The target is a stress-response A/B barrel domain-containing protein.

Target sequence: MPTSTGPHLVHCVYFRLKDRTEANVTALVDACKQYLNVQAGILYFAAGRLAKDLNRAVNVQDWDVALTIVFVDSAHHDAYQDDPTHQRFIDENRETWDSVRVFDSLVDPA

Starting nanobody, numbered sequentially along the chain: QWQLVESGGGLVQAGGSLRLSCTASGFTVSDNRMGWYRQTAGNEREWVALIRKDGSTSYADSVKGRFTISRDNAKNTVYLQMNSLKPEDTAVYYCAADDTYLRGNIIIFKTYWGQGTPVTVSS

Co-folded model of the target and the binder:
């Protein structure tokens, strides 16, 4: 299938947990995969943990879980934000979050 | 300082009803996401219901259709109306307030808890 020529929206979210144990990190990664990788217009989905061995001074390491989603366009990103499944993910997990950082970029496919 | 005080717990027969109250001080309930949680001995605290700033609500599957969260902004109070109570609803019920704010470009999450109000549902 031909893909859109762009721009696509890359949505990167970095969660720091209140209680930063391996079990809690795994639980949030699993919740991301369970609740968030079901919406239309997702071209790429990944959720995972900090790569601790990459620890140069420029590597930001004060977070625990990373979520990366590539949406075909901004409209699909907006639909994802409003979806009841996204709201349920927040409802069930936000108590575990200490802080969140969000990086959104418009990208052109190579 | 943010404080939450629950009341309204007690002993009730199965099939009965209770209304829990959570009165807030130090902040306004309509400016914050408010919720109810419950906990049985030896178990993790379980989410029950929430009400968002815009007034929309969500419920855990185990209570949907039986419990209703609401608020009275004039009294700065959040309620949990619990109908058709079952023995498995026996728990200590906690009110929670979510304070979310920005520090620079970072979203900070803080949750404030009440002391809890025990509910016992007898068969």

All structures and outcomes described here are computed predictions, and none has been checked by experiment.

## Candidate 1: positions 105 and 111

With Asn105Ser and Thr111Arg in CDR3, the nanobody is predicted to bind far more weakly. Asn105 only grazes target Arg101, whereas Thr111 hydrogen-bonds to target Lys18. An arginine beside that lysine might be repelled, but the candidate cannot be placed reliably on the target, and neither change is tested alone. The starting sequence remains the working design.

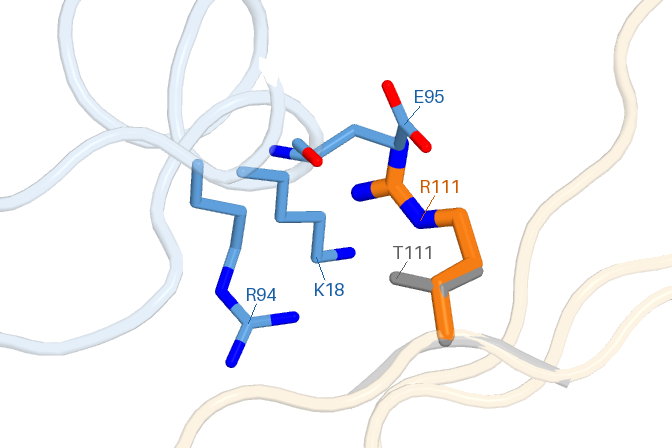
Thr111Arg overlaid on the earlier pose near target Lys18, Arg94 and Glu95, with the old side chain gray, the new one orange and target residues blue. These views use one predicted model apiece and draw its polar contacts as dashes; only those that persist from model to model count as bonds in the text.

## Candidate 2: position 109

Phe109His, also in CDR3, is predicted to impair binding severely and is dropped. The phenylalanine lies against target Arg94 and the stretch from Trp97 to Val100, and its backbone hydrogen-bonds to that of target Asp98. The histidine variant yields no dependable complex; its smaller, more polar ring probably suits this surface less well.

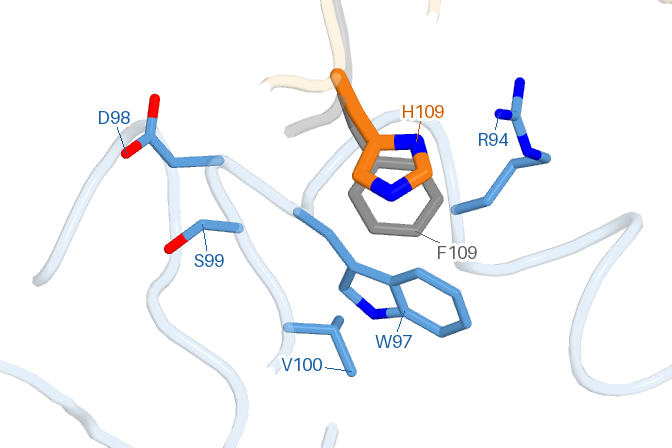
Phe109His overlaid on the earlier pose, with target Arg94, Trp97 and Val100.

## Candidate 3: position 50

Predicted affinity increases with Leu50Val in CDR2. Leucine rests against target Asp91, which the shorter valine scarcely reaches. Less crowding around that carboxylate may help, although the contacts alone do not explain the gain. Val50 enters the working design.

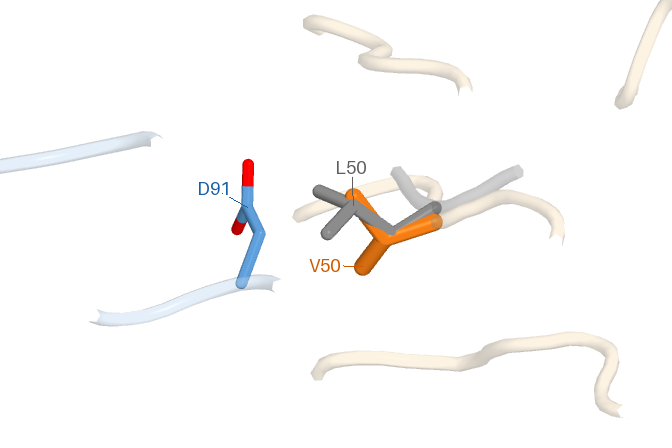
Leu50Val beside target Asp91.

## Candidate 4: positions 98 and 109

The CDR3 pair Asp98Ser and Phe109Trp comes out far behind in the prediction and is set aside. Serine cannot keep the salt bridge from binder Asp98 to target Arg94, and tryptophan needs more room than phenylalanine. No trustworthy structure results, and either change could be responsible.

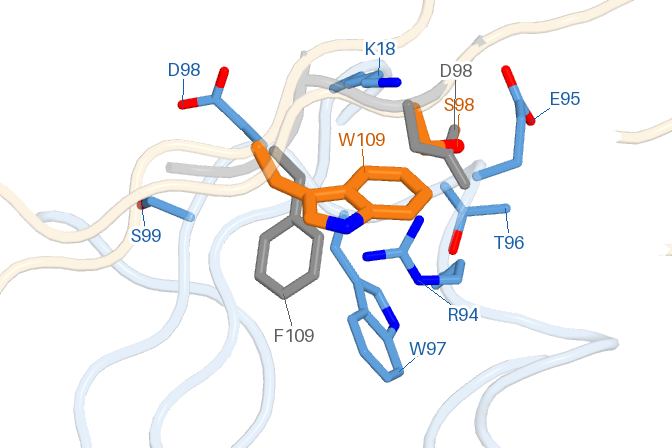
Asp98Ser and Phe109Trp overlaid on the earlier pose, with target Lys18, Arg94 and Trp97.

## Candidate 5: position 98

Asp98Leu in the binder is predicted to improve binding and is carried forward. Leucine gives up the salt bridge but still lies against target Arg94, whose long side chain offers hydrocarbon surface as well as charge. Nonpolar contact may therefore serve better here than an ion pair, which is costly to strip of water.

Neighboring contacts also shift. Binder Arg33 gains a hydrogen bond to target Gln87, Val50 settles against target Asp91, and the backbone of binder Asp99 bonds to target Arg94. In exchange, Arg33 no longer rests on Arg94, and Phe109 loses its contacts with target Asp98.

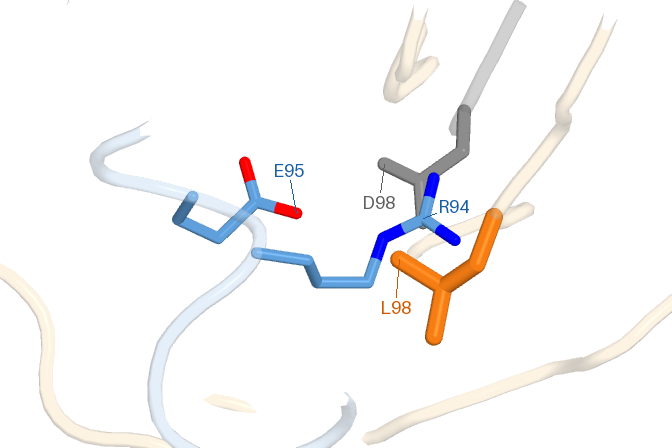
Binder Asp98Leu beside target Arg94 and Glu95.

## Candidate 6: position 52

Arg52Tyr in CDR2 makes a much poorer predicted binder, so arginine stays. Arg52 forms a salt bridge with target Asp91, which neutral tyrosine cannot reproduce. The candidate's binding geometry is uncertain, but the result suggests that this ion pair matters.

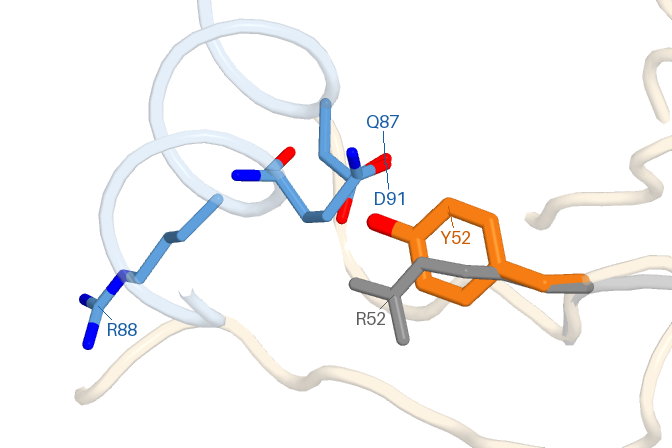
Arg52Tyr overlaid on the earlier pose, with target Gln87, Arg88 and Asp91.

## Candidate 7: positions 107 and 109

When Ile107Phe is combined with Phe109Val, predicted affinity decreases sharply. In the working design, Ile107 touches target Val100 and pairs with its backbone, while Phe109 spans target Arg94, Trp97 and Val100. A ring at 107 may be unable to replace the one removed from 109, though there is no reliable structure to show this. Neither change is kept.

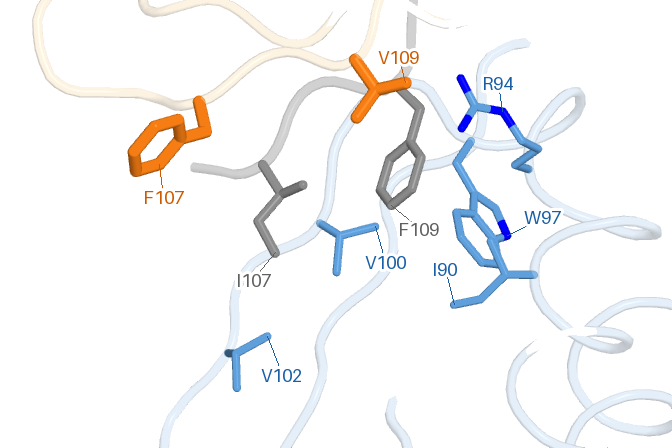
Ile107Phe and Phe109Val overlaid on the earlier pose, with target Arg94, Trp97 and Val100.

## Candidate 8: position 33

Arg33Leu in CDR1 leaves predicted binding about the same. Arginine bonds to target Gln87 and forms a salt bridge with Asp91, but also brings its positive charge close to target Arg94. Leucine gives up all of these and leans on Arg94 instead, so lost attraction and relieved repulsion may roughly cancel. Elsewhere in the binder, Ser58 and Phe109 recover contacts while Val50, Leu98 and Asp99 lose them. The working design keeps Arg33.

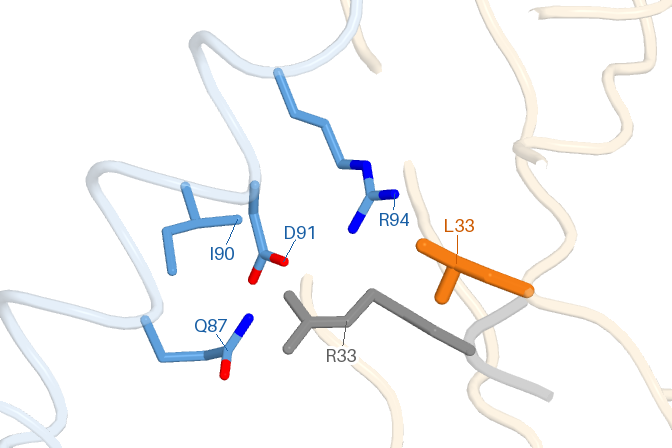
Arg33Leu among target Gln87, Ile90, Asp91 and Arg94.

## Candidate 9: positions 33 and 107

The candidate carrying Arg33Tyr and Ile107Trp is predicted to bind more tightly and becomes the working design. Tyr33 hydrogen-bonds to target Asp91 and lies against both Asp91 and Arg94, plausibly satisfying the acid without repelling the arginine. Trp107 retains the backbone bond to target Val100 but loses isoleucine's packing there.

Binder Ser58 regains a hydrogen bond to target Asp91, Leu98 reaches target Glu95, and Phe109 again pairs with the backbone of target Asp98. Hydrogen bonds from binder Asp99 and Lys110 to Arg94, and from Thr111 to Glu95, disappear. The gain cannot be assigned to either change alone.

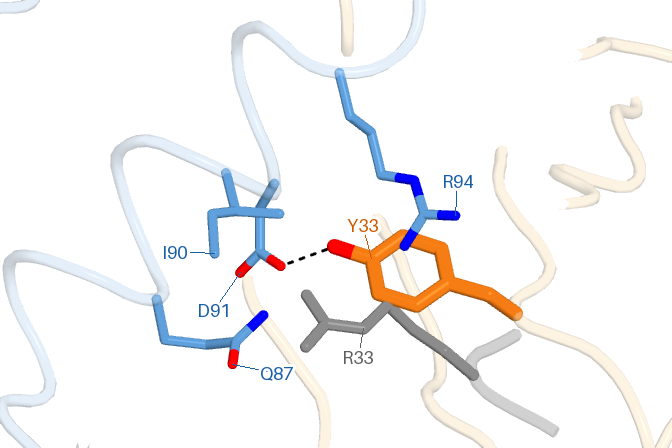
Arg33Tyr among target Gln87, Ile90, Asp91 and Arg94.

## Candidate 10: positions 33 and 98

Together, Tyr33Leu and Leu98Phe are predicted to impair binding greatly, and both are discarded. Leu33 still touches target Arg94 but no longer engages Asp91, while Phe98 meets target Arg94 and Glu95 as leucine does. Binder Val50 also parts from Asp91, and Thr100 loses its hydrogen bond to Arg94. The pair appears to loosen the hold on this target helix.

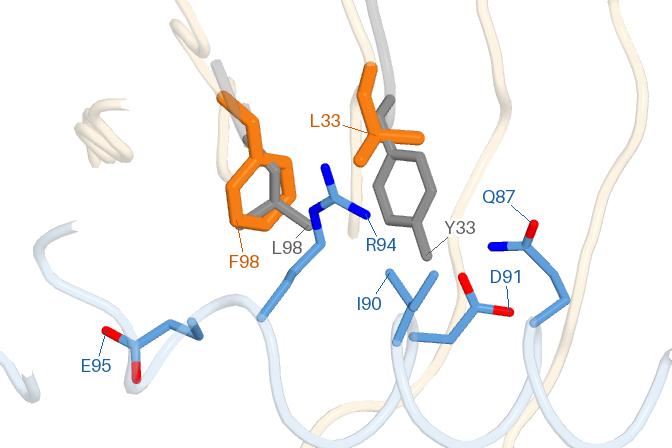
Tyr33Leu and Leu98Phe with target Asp91, Arg94 and Glu95.

## Candidate 11: position 33

Tyr33Leu alone comes out behind the working design in the prediction, so tyrosine stays. The hydrogen bond and packing with target Asp91 vanish, and binder Val50 and Leu98 lose their contacts with the helix. Tyrosine thus seems valuable for reaching both Asp91 and Arg94. The decline is smaller than for candidate 10, implying that Phe98 carries its own cost, at least alongside Leu33.

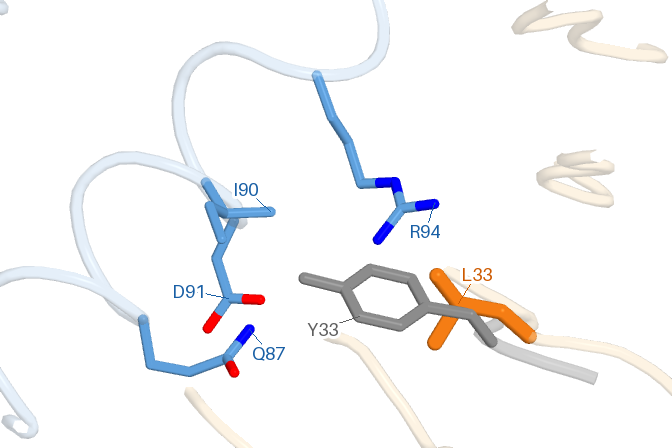
Tyr33Leu among target Gln87, Ile90, Asp91 and Arg94.

## Candidate 12: positions 100 and 109

Thr100Glu with Phe109Val gives a poorer predicted binder and is not retained. Glu100 turns a hydrogen bond with target Arg94 into a salt bridge. Val109 keeps the backbone pairing with target Asp98 and adds a backbone bond to target Lys18, but its side chain rests only on Trp97. The new polar contacts may fail to repay the loss of the ring's broad coverage, although the two effects are not separated.

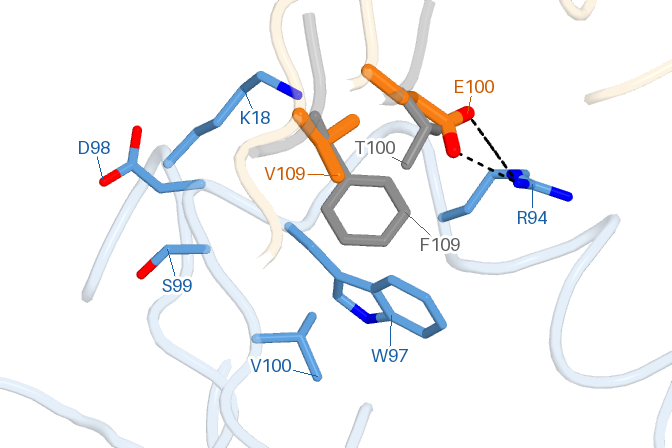
Thr100Glu and Phe109Val with target Lys18, Arg94, Trp97 and Asp98.

## Candidate 13: position 108

Predicted affinity decreases steeply with Ile108Leu, and the change is dropped. Ile108 only brushes target Asp98 and Ser99, so its contacts do not explain the loss, and the variant has no dependable placement. One possibility is that β-branched isoleucine helps keep this part of CDR3 extended for pairing with the target strand.

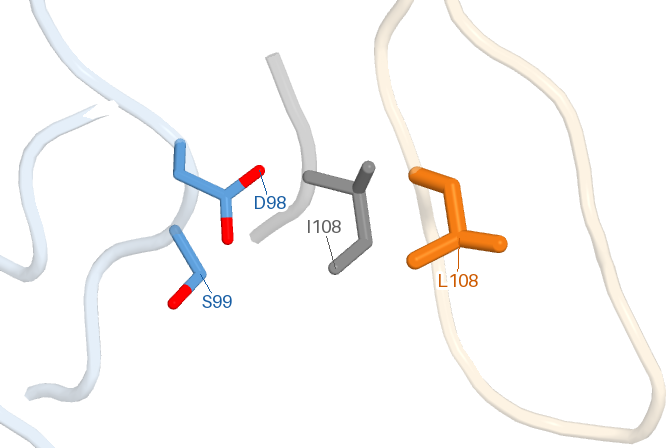
Ile108Leu overlaid on the earlier pose, with target Asp98 and Ser99.

## Candidate 14: position 111

The Thr111Tyr candidate is predicted to bind much more weakly. In the working design, threonine hydrogen-bonds to target Lys18 and sits against target Glu95. A long aromatic side chain may not fit that space, though the resulting complex is too uncertain to confirm it. Thr111 is retained.

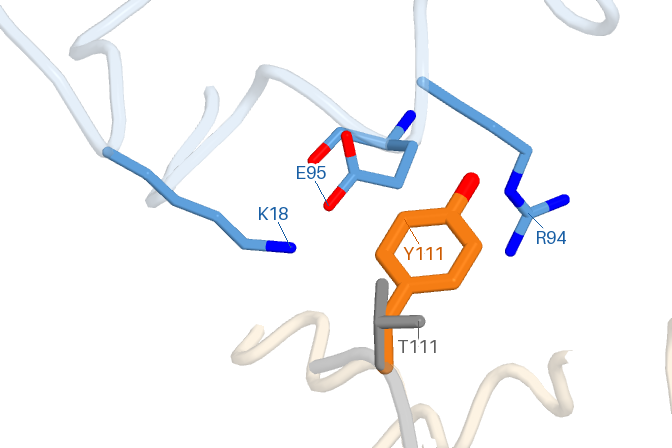
Thr111Tyr overlaid on the earlier pose, with target Lys18, Arg94 and Glu95.

## Candidate 15: position 98

Leu98Ile falls far behind in the prediction and is set aside. Leucine fits against target Arg94 and Glu95, whereas no reliable arrangement emerges for its isomer. Since the two share size and nonpolar character, the position of the branch probably matters, through either local fit or loop shape.

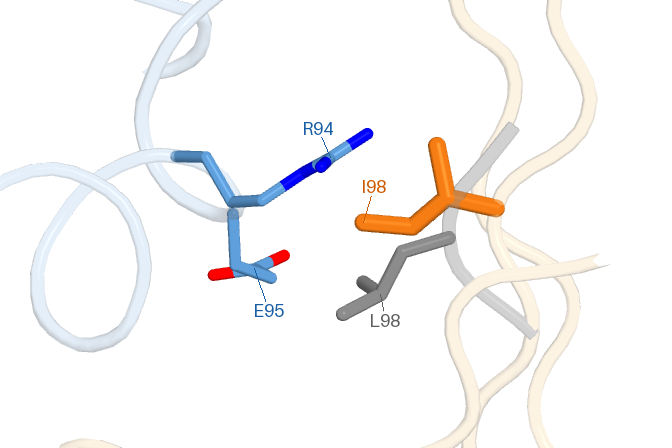
Leu98Ile overlaid on the earlier pose, with target Arg94 and Glu95.

## Candidate 16: positions 33 and 50

Combining Tyr33Asp and Val50Phe is predicted to impair binding. Asp33 forms a salt bridge with target Arg94 but gives up tyrosine's contacts with Asp91. Phe50 touches both target residues, while binder Leu98 loses contact with target Glu95. Either negative charge or extra bulk near Asp91 could be unfavorable. The working design is unchanged.

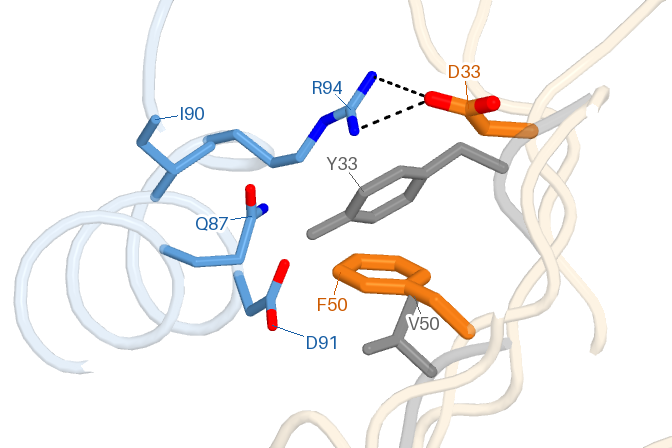
Tyr33Asp and Val50Phe with target Gln87, Ile90, Asp91 and Arg94.

## Candidate 17: positions 107 and 109

Trp107Tyr and Phe109Trp produce a far poorer predicted binder, and neither is kept. The original residues pair through their backbones with target Val100 and Asp98, respectively; where their replacements would sit is unresolved. Tryptophan at 109 also appears in candidate 4, hinting that it is too large, but both cases include a second change.

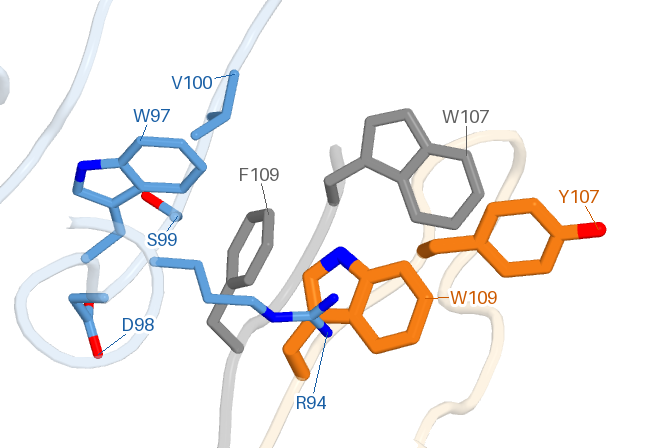
Trp107Tyr and Phe109Trp overlaid on the earlier pose, with target Arg94, Trp97, Asp98 and Val100.

## Candidate 18: position 109

With Phe109Asn, predicted affinity decreases greatly. Asparagine preserves the backbone pairing with target Asp98 and adds hydrogen bonds to the backbone of target Arg94 and Trp97, while binder Trp107 gains contact with Trp97. All the phenyl ring's packing is lost, however, and these additions apparently cannot replace it. Phe109 stays.

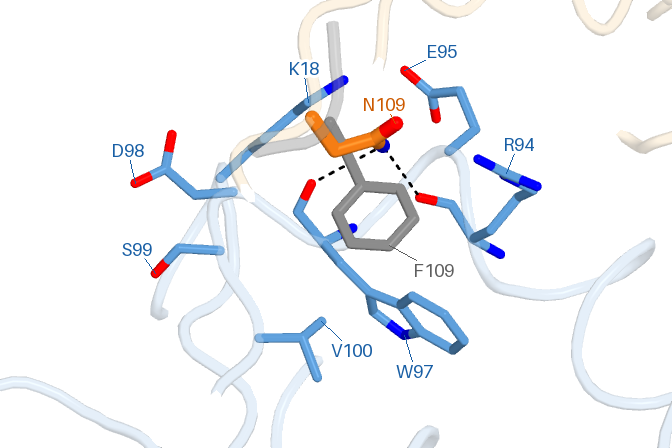
Phe109Asn with target Arg94, Trp97, Asp98 and Val100.

## The resulting design

Candidate 9 is the best overall, carrying Arg33Tyr, Leu50Val, Asp98Leu and Ile107Trp. It is predicted to bind far more tightly than the starting nanobody, with moderate confidence in the modelled interface.

Final sequence: QWQLVESGGGLVQAGGSLRLSCTASGFTVSDNYMGWYRQTAGNEREWVAVIRKDGSTSYADSVKGRFTISRDNAKNTVYLQMNSLKPEDTAVYYCAALDTYLRGNIWIFKTYWGQGTPVTVSS

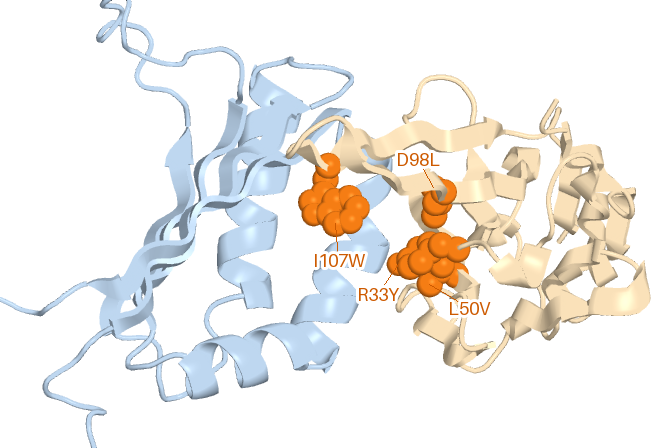
The final complex, with the target pale blue, the binder pale orange and side chains that differ from the start as orange spheres.

## What the predictions favor

The predictions favor a binder that holds both the target helix around Asp91 and Arg94 and the strand from Asp98 to Arg101. At target Asp91, they favor a positive partner in Arg52, hydrogen bonds from Tyr33 and Ser58, and a compact valine at 50. Target Arg94 is well served by packing from Tyr33, Leu98 and Phe109, plus a hydrogen bond from Thr100; no candidate that adds an acidic partner for it comes out ahead. Framework Trp47, Tyr37 and Trp113 also line the helix, though they are not varied.

Along the strand, the favored binder pairs its backbone at 107 and 109, with isoleucine between them and phenylalanine at 109 for broad nonpolar contact. A small, polar threonine at 111 suits target Lys18 and Glu95. The predictions argue against replacing Phe109, removing the charge at 52, adding bulk at 111, or treating leucine and isoleucine as interchangeable at 98 and 108.